# Fitting a nanobody to stage III sporulation protein AB

A surface that interleaves charged and nonpolar side chains poses a chemical problem: a binder must cover the greasy patches without stranding a charge or meeting it with its like. Stage III sporulation protein AB from Gemmiger presents such a site, built mostly of helices, and the binder here is a nanobody. All the structures and binding outcomes that follow come from computation, and none has been measured.

Target sequence, possibly one domain of the protein: MSGGVLRLAGALLALSAGYGWGTARVEQARRHTQALDEMGRVLDFIRAAILYREMDSAEILHQLRAQMPLAWLCESGDALCTVHPPTVLPPCQYAVFAECFAGLGRCGTRETVRRLDYCLARCAEFRACAGREEEKAKKLYRQAGLCLGALAVLFLL

Starting nanobody: QVQLQESGGGLVQAGGSLRLSCAASGSIFKDYDMGWYRQAPGKEREFVAAITWRGLTIYADSVKGRFTISRDNAKNTVYLQMNSLKPEDTAVYYCAVRPYYDYYRSYWGQGTQVTVSS

Predicted complex (target, then binder):
């Protein structure tokens, strides 16, 4: 078995590792943006149910789980105020939404809608930022992984 | 600032269909909830249907399964497809739009008459 065959195998492993690492970084960013999209849909449903249908919190939770059977939503407790956000969210974002849910049902309809409007605005800000970071991750990590793999190949040849 | 133009109302026989349209001008439309309300003579204005800025649809129980709300953000237009119309659906139908982040700011159209004869 000549050194040329061993060098080619090593080069392919280096390129594969670089590509895999870059892909994993991009996927983590994608899951973050997906979680914010899910949160936006959940908050939007709660707001619409209160604003347009005047549903109580128990009915809201029941219909929400039927229409959007998200794991983090279905694994929470039996009250809307006990719903906890998905843990993929960074702690600062998680806290915003956890406080939002904890406050539901503690005040009148007008104040509840106002709080939900605030949380939806924060969600939109977080989503816009996460989307830009996802695009940066696609460019940076995938390219960086391939570039480092290519440099390793050149060193082996 | 946001101006609404309704169209598509008219007279129709019971069991028939109509499609209402509401075109909005002015502000960026994609960040708005859109909806339809109606007011029959001698009654209070009531909610009919809404479609949120994220595309969630919600309906009053009296129209669920018969009416369909949709939106076209490229045309800044919301539609209400009304099927299986009943005389009880006779009312002035109003288009309303609201930014998703501002509970107090709603814009209303002039209304369009829908009459369903027996």
């Amino acid at each position: 078995m000549s050194g040329g065959v061993l060098r080619l195998a090593g080069a392919l492993l280096a390129l594969s590792a670089g590509y895999g690492w870059g892909t994993a970084r991009v996927e983590q960013a994608r899951r973050h943006t997906q979680a914010l999209d899910e949160m936006g849909r959940v908050l939007d449903f709660i707001r619409a149910a209160i604003l347009y249908r005047e549903m109580d919190s128990a009915e809201i939770l029941h219909q929400l789980r039927a229409q959007m059977p998200l794991a983090w939503l279905c694994e929470s407790g039996d009250a809307l105020c006990t719903v906890h956000p998905p843990t993929v969210l960074p702690p600062c974002q998680y806290a915003v939404f956890a406080e939002c849910f904890a406050g539901l049902g503690r005040c009148g309809t007008r104040e509840t809608v106002r709080r939900l409007d605030y949380c939806l605005a924060r969600c939109a800000e977080f989503r816009a930022c996460a989307g830009r970071e996802e695009e940066k991750a696609k460019k940076l990590y995938r390219q960086a992984g391939l570039c480092l793999g290519a440099l390793a190949v050149l060193f082996l040849l | 600032q946001v101006q609404l133009q309704e169209s598509g109302g008219g007279l129709v026989q019971a069991g028939g269909s109509l499609r209402l349209s509401c075109a909005a001008s002015g502000s960026i439309f994609k960040d708005y909830d859109m909806g339809w309300y109606r007011q029959a003579p001698g009654k209070e204005r009531e909610f009919v249907a809404a479609i949120t800025w994220r595309g969630l649809t919600i309906y009053a129980d009296s129209v669920k399964g018969r009416f369909t709300i949709s939106r076209d953000n490229a045309k800044n237009t919301v539609y209400l497809q009304m099927n299986s119309l009943k005389p009880e659906d006779t009312a002035v139908y109003y288009c309303a739009v609201r930014p998703y982040y501002d509970y107090y700011r709603s814009y209303w159209g002039q209304g369009t008459q829908v009459t369903v004869s027996s």

Numbering runs sequentially along each chain and follows no antibody scheme. Each trial makes substitutions in the parent sequence, the best nanobody so far, and is compared with it.

## 1. Positions 54 and 100

Changing arginine 54 to tyrosine in CDR2 and tyrosine 100 to leucine in CDR3 raises computed binding. Arg54 lies against target Gly40 and Asp44, and the new ring also reaches Arg41 and Leu120. Leu100 keeps the contact with target Leu120 and adds Arg47, while binder Asp61 loses its salt bridge to target Arg53. A neutral ring may suit the neighborhood of Arg41 better than another positive charge, though neither substitution is tested alone. Both enter the parent sequence.

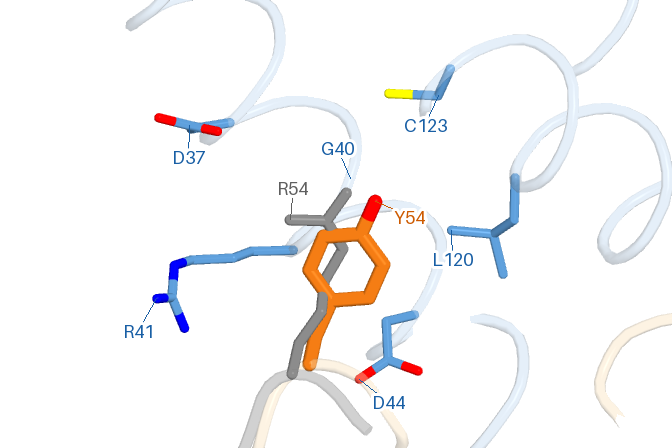
Arginine 54 to tyrosine near target Gly40, Arg41, Asp44 and Leu120, with the old side chain gray, the new one orange and target residues blue. In every panel, a dashed line is a polar contact in that particular model; only those that persist from model to model count as bonds in the text.

## 2. Position 33

With aspartate 33 to proline in CDR1, the nanobody is predicted to bind more tightly. The aspartate forms a salt bridge with target Arg47 and a hydrogen bond with Tyr52, but sits near the like charge of Asp44. Proline rests against target Ala48 and Tyr52 and makes a backbone hydrogen bond with the latter. The pose shifts, bringing the binder's framework Tyr37 onto that same tyrosine. Nonpolar contact and relief from repulsion apparently outweigh the salt bridge. Pro33 is kept.

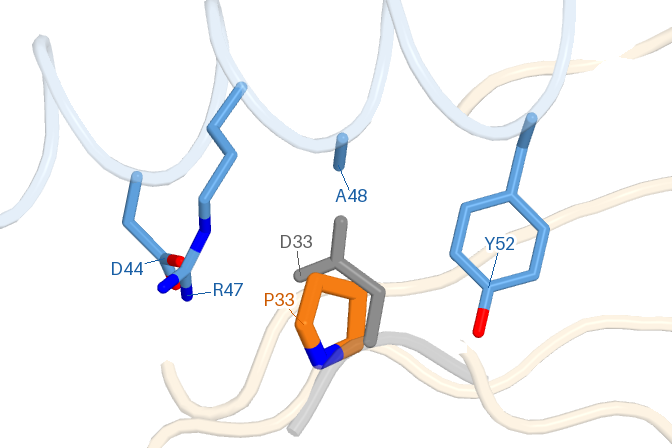
Aspartate 33 to proline near target Asp44, Arg47, Ala48 and Tyr52, with the old binder laid onto the new pose.

## 3. Positions 56 and 97

Leucine 56 to threonine in CDR2, with valine 97 to phenylalanine in CDR3, leaves the ranking about level. Threonine retains leucine's contact with target Phe45 but not those with Gln67 and Met68. Either residue at 97 only grazes target Tyr52. New hydrogen bonds elsewhere, to target Asp44 and Asp117, may offset the loss. The parent sequence stands.

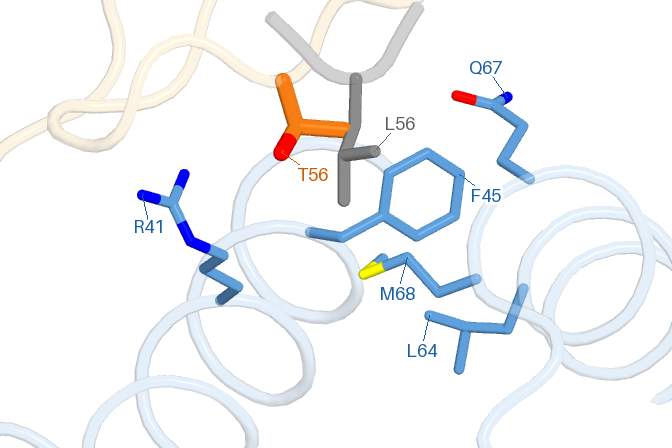
Leucine 56 to threonine near target Phe45, Gln67 and Met68.

## 4. Position 50

Alanine 50 to arginine, in CDR2, sends computed binding sharply down. The alanine's methyl group lies directly against target Tyr52, and the variant has no reliable placement on the target. A long, charged side chain probably cannot fit there. Ala50 stays.

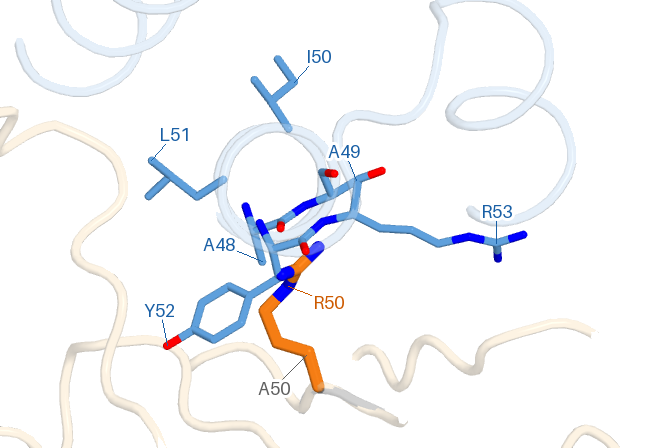
Alanine 50 to arginine near target Ala48, Tyr52 and Arg53, with the variant laid onto the earlier design's pose.

## 5. Position 54

Substituting tyrosine 54 to isoleucine ranks far lower. Both side chains touch target Arg41, and elsewhere binder Leu100 leaves target Asp117 while binder Tyr104 gains a hydrogen bond to target Arg110. These contacts hardly explain so large a fall. Possibly a flat aromatic face suits arginine's guanidinium group better than a branched aliphatic chain does. The substitution is dropped.

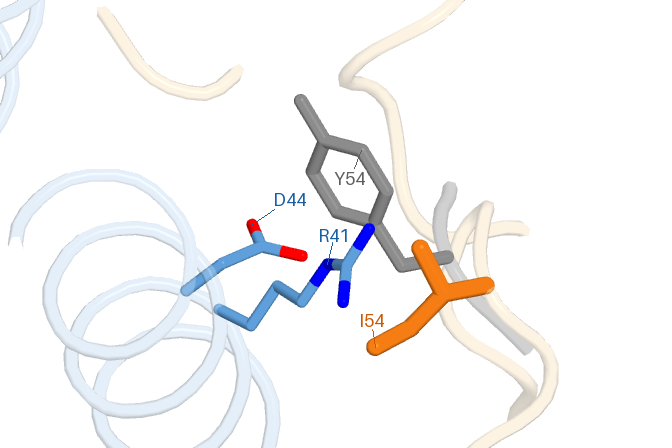
Tyrosine 54 to isoleucine beside target Arg41 and Asp44.

## 6. Position 98

Computed binding goes up with arginine 98 to lysine, in CDR3. Both residues lie along target Leu51 and Tyr52 and share a backbone hydrogen bond with Tyr52. Lysine gives up a hydrogen bond to the Leu51 backbone and gains a backbone bond with target Arg47. Binder Pro99 and Tyr101 add backbone bonds with target Arg47 and Asp117, respectively, suggesting that the slimmer side chain lets the loop settle. Lys98 joins the parent sequence.

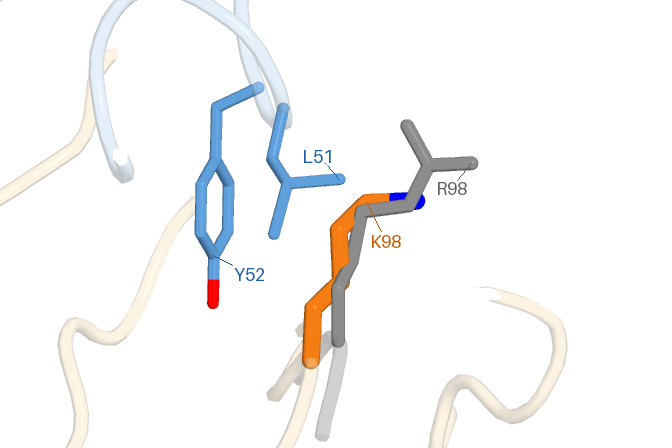
Arginine 98 to lysine beside target Leu51 and Tyr52.

## 7. Positions 31, 54 and 102

Aspartate 31 to glycine, tyrosine 54 to phenylalanine and aspartate 102 to glycine together leave computed binding essentially unchanged. Position 31, in CDR1, only brushes target Asp44, and position 102, in CDR3, has no lasting contact before or after. Phenylalanine still meets target Arg41, so the hydroxyl seems dispensable. None is adopted.

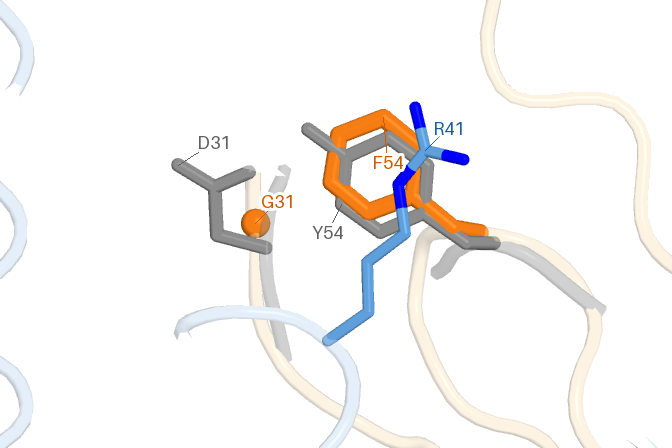
Tyrosine 54 to phenylalanine and aspartate 31 to glycine, with target Arg41.

## 8. Positions 35 and 58

A variant with glycine 35 to alanine in CDR1 and isoleucine 58 to glycine in CDR2 is predicted to bind far more weakly. Ile58 covers target Phe45, Ala48, Ala49 and Arg53, while Gly35 just skims Tyr52. No dependable complex emerges after the change. Stripping away the isoleucine is a plausible cause, but the added methyl group could also crowd the tyrosine. Both are discarded.

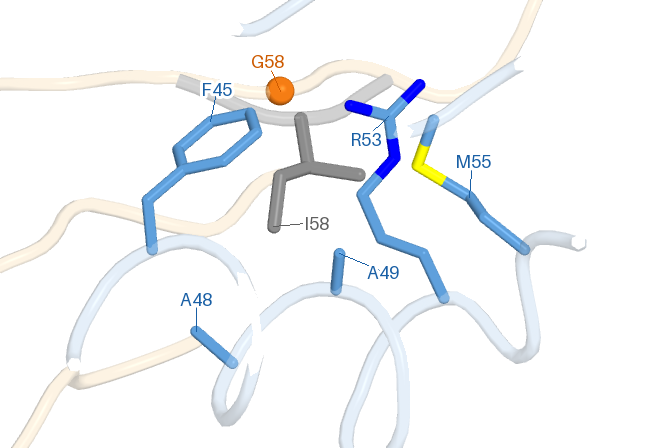
Isoleucine 58 to glycine near target Phe45, Ala48, Ala49 and Arg53.

## 9. Position 103

Tyrosine 103 to glycine, in CDR3, ranks about the same. The ring touches target Leu51, Thr109, Arg110 and Val113, and glycine holds none of these contacts. Even a broad contact can evidently contribute little. The parent sequence keeps Tyr103.

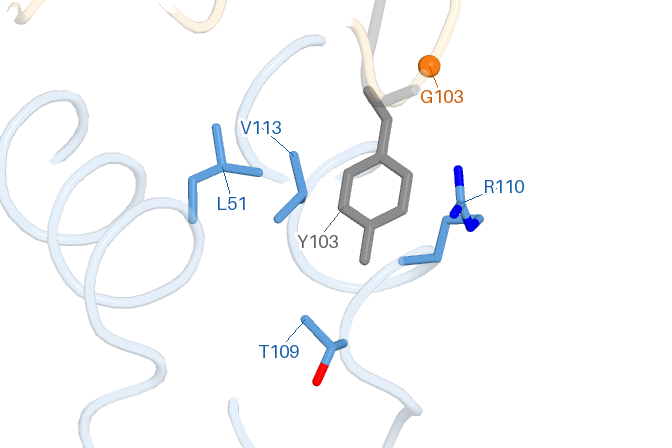
Tyrosine 103 to glycine near target Leu51, Thr109, Arg110 and Val113.

## 10. Position 98

On changing lysine 98 to glycine, computed binding falls steeply. The lysine's contacts with target Leu51 and Tyr52 and its backbone bonds give way to an uncertain binding mode. Glycine removes the side chain and probably loosens the loop as well. Lys98 remains.

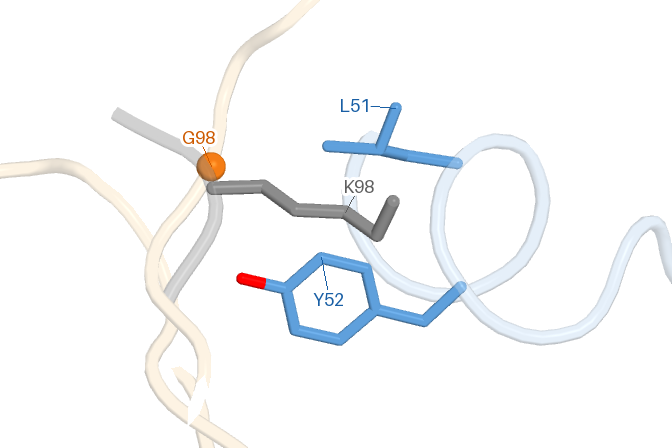
Lysine 98 to glycine beside target Leu51 and Tyr52.

## 11. Positions 33 and 98

Proline 33 to isoleucine with lysine 98 to glutamate ranks much lower. Ile33 still touches target Ala48 and Tyr52, and Glu98 still touches Leu51 and Tyr52. However, the backbone hydrogen bonds at both positions vanish, as does that between binder Tyr101 and target Asp117. Nonpolar contact alone seems insufficient, although the blame cannot be divided between the substitutions. Neither is kept.

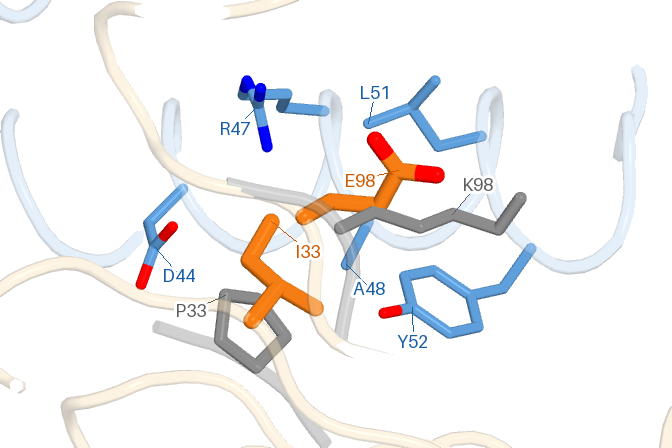
Proline 33 to isoleucine and lysine 98 to glutamate near target Arg47, Ala48, Leu51 and Tyr52.

## 12. Positions 55 and 104

Glycine 55 to histidine in CDR2 and tyrosine 104 to serine in CDR3 make little difference to computed binding. Position 55 stays at the fringe of target Gln67, and serine largely gives up the tyrosine's contact with target Arg110. Binder Lys98 and Tyr101 lose backbone bonds to target Arg47 and Asp117, so those particular bonds appear expendable. The parent sequence is unchanged.

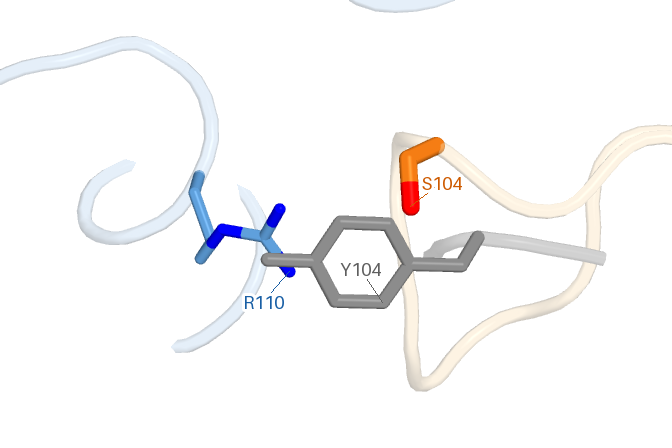
Tyrosine 104 to serine beside target Arg110.

## 13. Positions 31, 52 and 54

The ranking holds roughly steady with aspartate 31 to glycine, threonine 52 to serine in CDR2 and tyrosine 54 to phenylalanine. Gly31 gains a backbone bond with target Arg47, and Ser52 trades contact with target Phe45 for a hydrogen bond to Asp44. Phe54 spreads from target Arg41 onto Gly40 and Asp44, adding backbone bonds. Losses elsewhere, including binder Ile58's contact with target Arg53, may cancel these gains. Nothing carries forward.

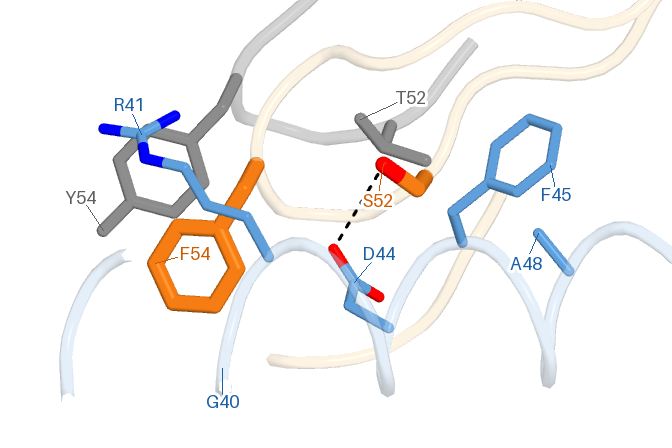
Tyrosine 54 to phenylalanine and threonine 52 to serine near target Gly40, Arg41, Asp44 and Phe45.

## 14. Positions 54, 57 and 103

Combining tyrosine 54 to arginine, threonine 57 to aspartate in CDR2 and tyrosine 103 to arginine gives much weaker predicted binding. Arg54 forms a salt bridge with target Asp44 but lies against the positive Arg41. Asp57 keeps threonine's backbone bond with target Gln67 and loses the side-chain one, and Arg103 loses the ring's contacts. Removing the aromatic ring at 54 is a suspect, given trial 5, but any of the new charges could contribute. All are set aside.

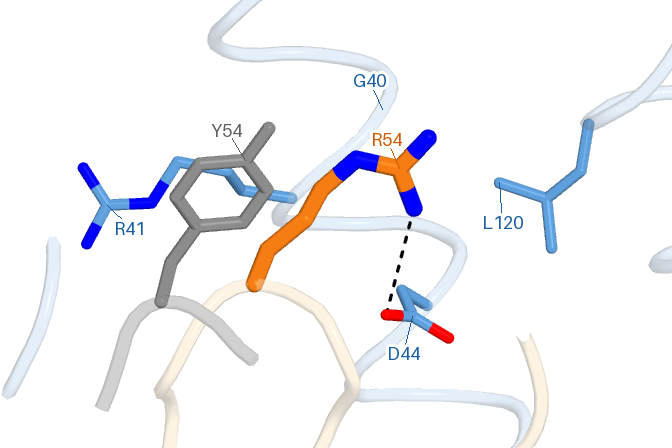
Tyrosine 54 to arginine near target Gly40, Arg41, Asp44 and Leu120.

## 15. Positions 32, 54 and 102

Tyrosine 32 to asparagine in CDR1, tyrosine 54 to phenylalanine and aspartate 102 to histidine together rank higher. Positions 32 and 102 have no persistent target contact in either form, and Phe54 keeps the contact with target Arg41. Binder Tyr101 newly reaches target Ala121, and binder Asp61 no longer sits near the like charge of target Glu59. The effect may be indirect, and Phe54 cannot take the credit, having also appeared in trials with no gain. All three enter the parent sequence.

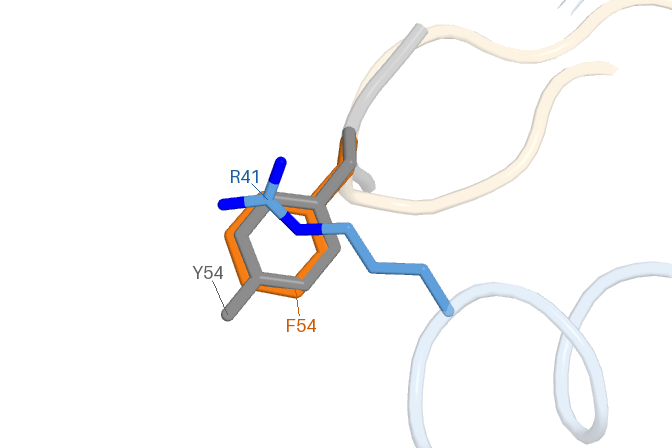
Tyrosine 54 to phenylalanine beside target Arg41.

## 16. Positions 56, 100 and 104

With leucine 56 to aspartate, leucine 100 to histidine and tyrosine 104 to arginine, computed binding scarcely moves. Asp56 keeps target Phe45 and Met68, loses Gln67 and forms a salt bridge with Arg41. His100 stays on target Arg47 and adds a hydrogen bond to Asp44. Position 104, previously out of steady contact, now puts a positive charge near target Arg110. Repulsion and the cost of shedding water may offset the new polar pairs. The parent sequence is retained.

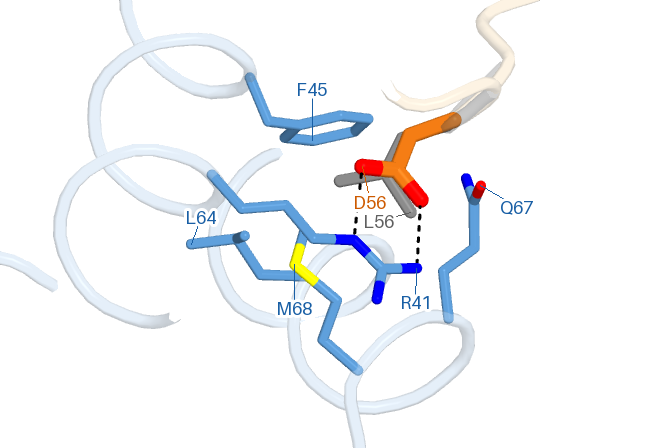
Leucine 56 to aspartate near target Arg41, Phe45, Gln67 and Met68.

## What the target asks of a binder

The best design comes from trial 15 and carries the new residues Asn32, Pro33, Phe54, Lys98, Leu100 and His102. It ranks far higher than the starting nanobody, and its interface is predicted with confidence.

Final nanobody: QVQLQESGGGLVQAGGSLRLSCAASGSIFKDNPMGWYRQAPGKEREFVAAITWFGLTIYADSVKGRFTISRDNAKNTVYLQMNSLKPEDTAVYYCAVKPLYHYYRSYWGQGTQVTVSS

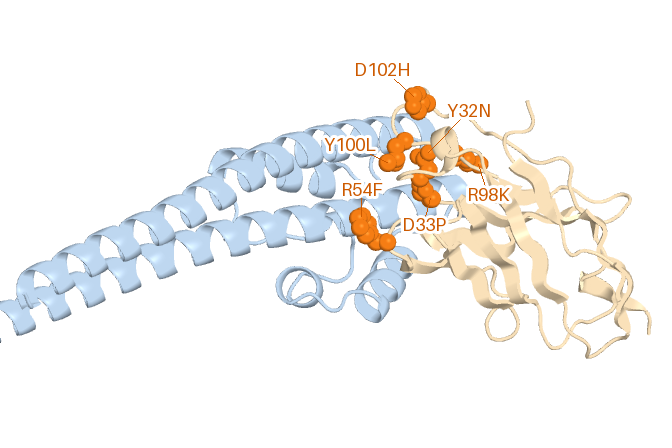
The final complex, with the target pale blue, the binder pale orange and side chains that differ from the start as orange spheres.

The predictions favor enclosing target Tyr52 with binder Pro33, Tyr37, Phe47, Ala50 and Lys98. Position 50 appears to need a small side chain, proline is preferred to aspartate at 33, and lysine is preferred to arginine or glycine at 98. They also favor an aromatic ring at 54 against target Arg41 and, less certainly, a hydrophobic side chain such as isoleucine at 58, over target Phe45, Ala48 and Ala49.

Binder positions 31, 56, 103 and 104 look tolerant of change. The substitutions to avoid, by these predictions, put bulk and charge at 50, replace the ring at 54, or strip the side chain from 98 and probably 58. An added salt bridge or hydrogen bond does not by itself promise tighter computed binding.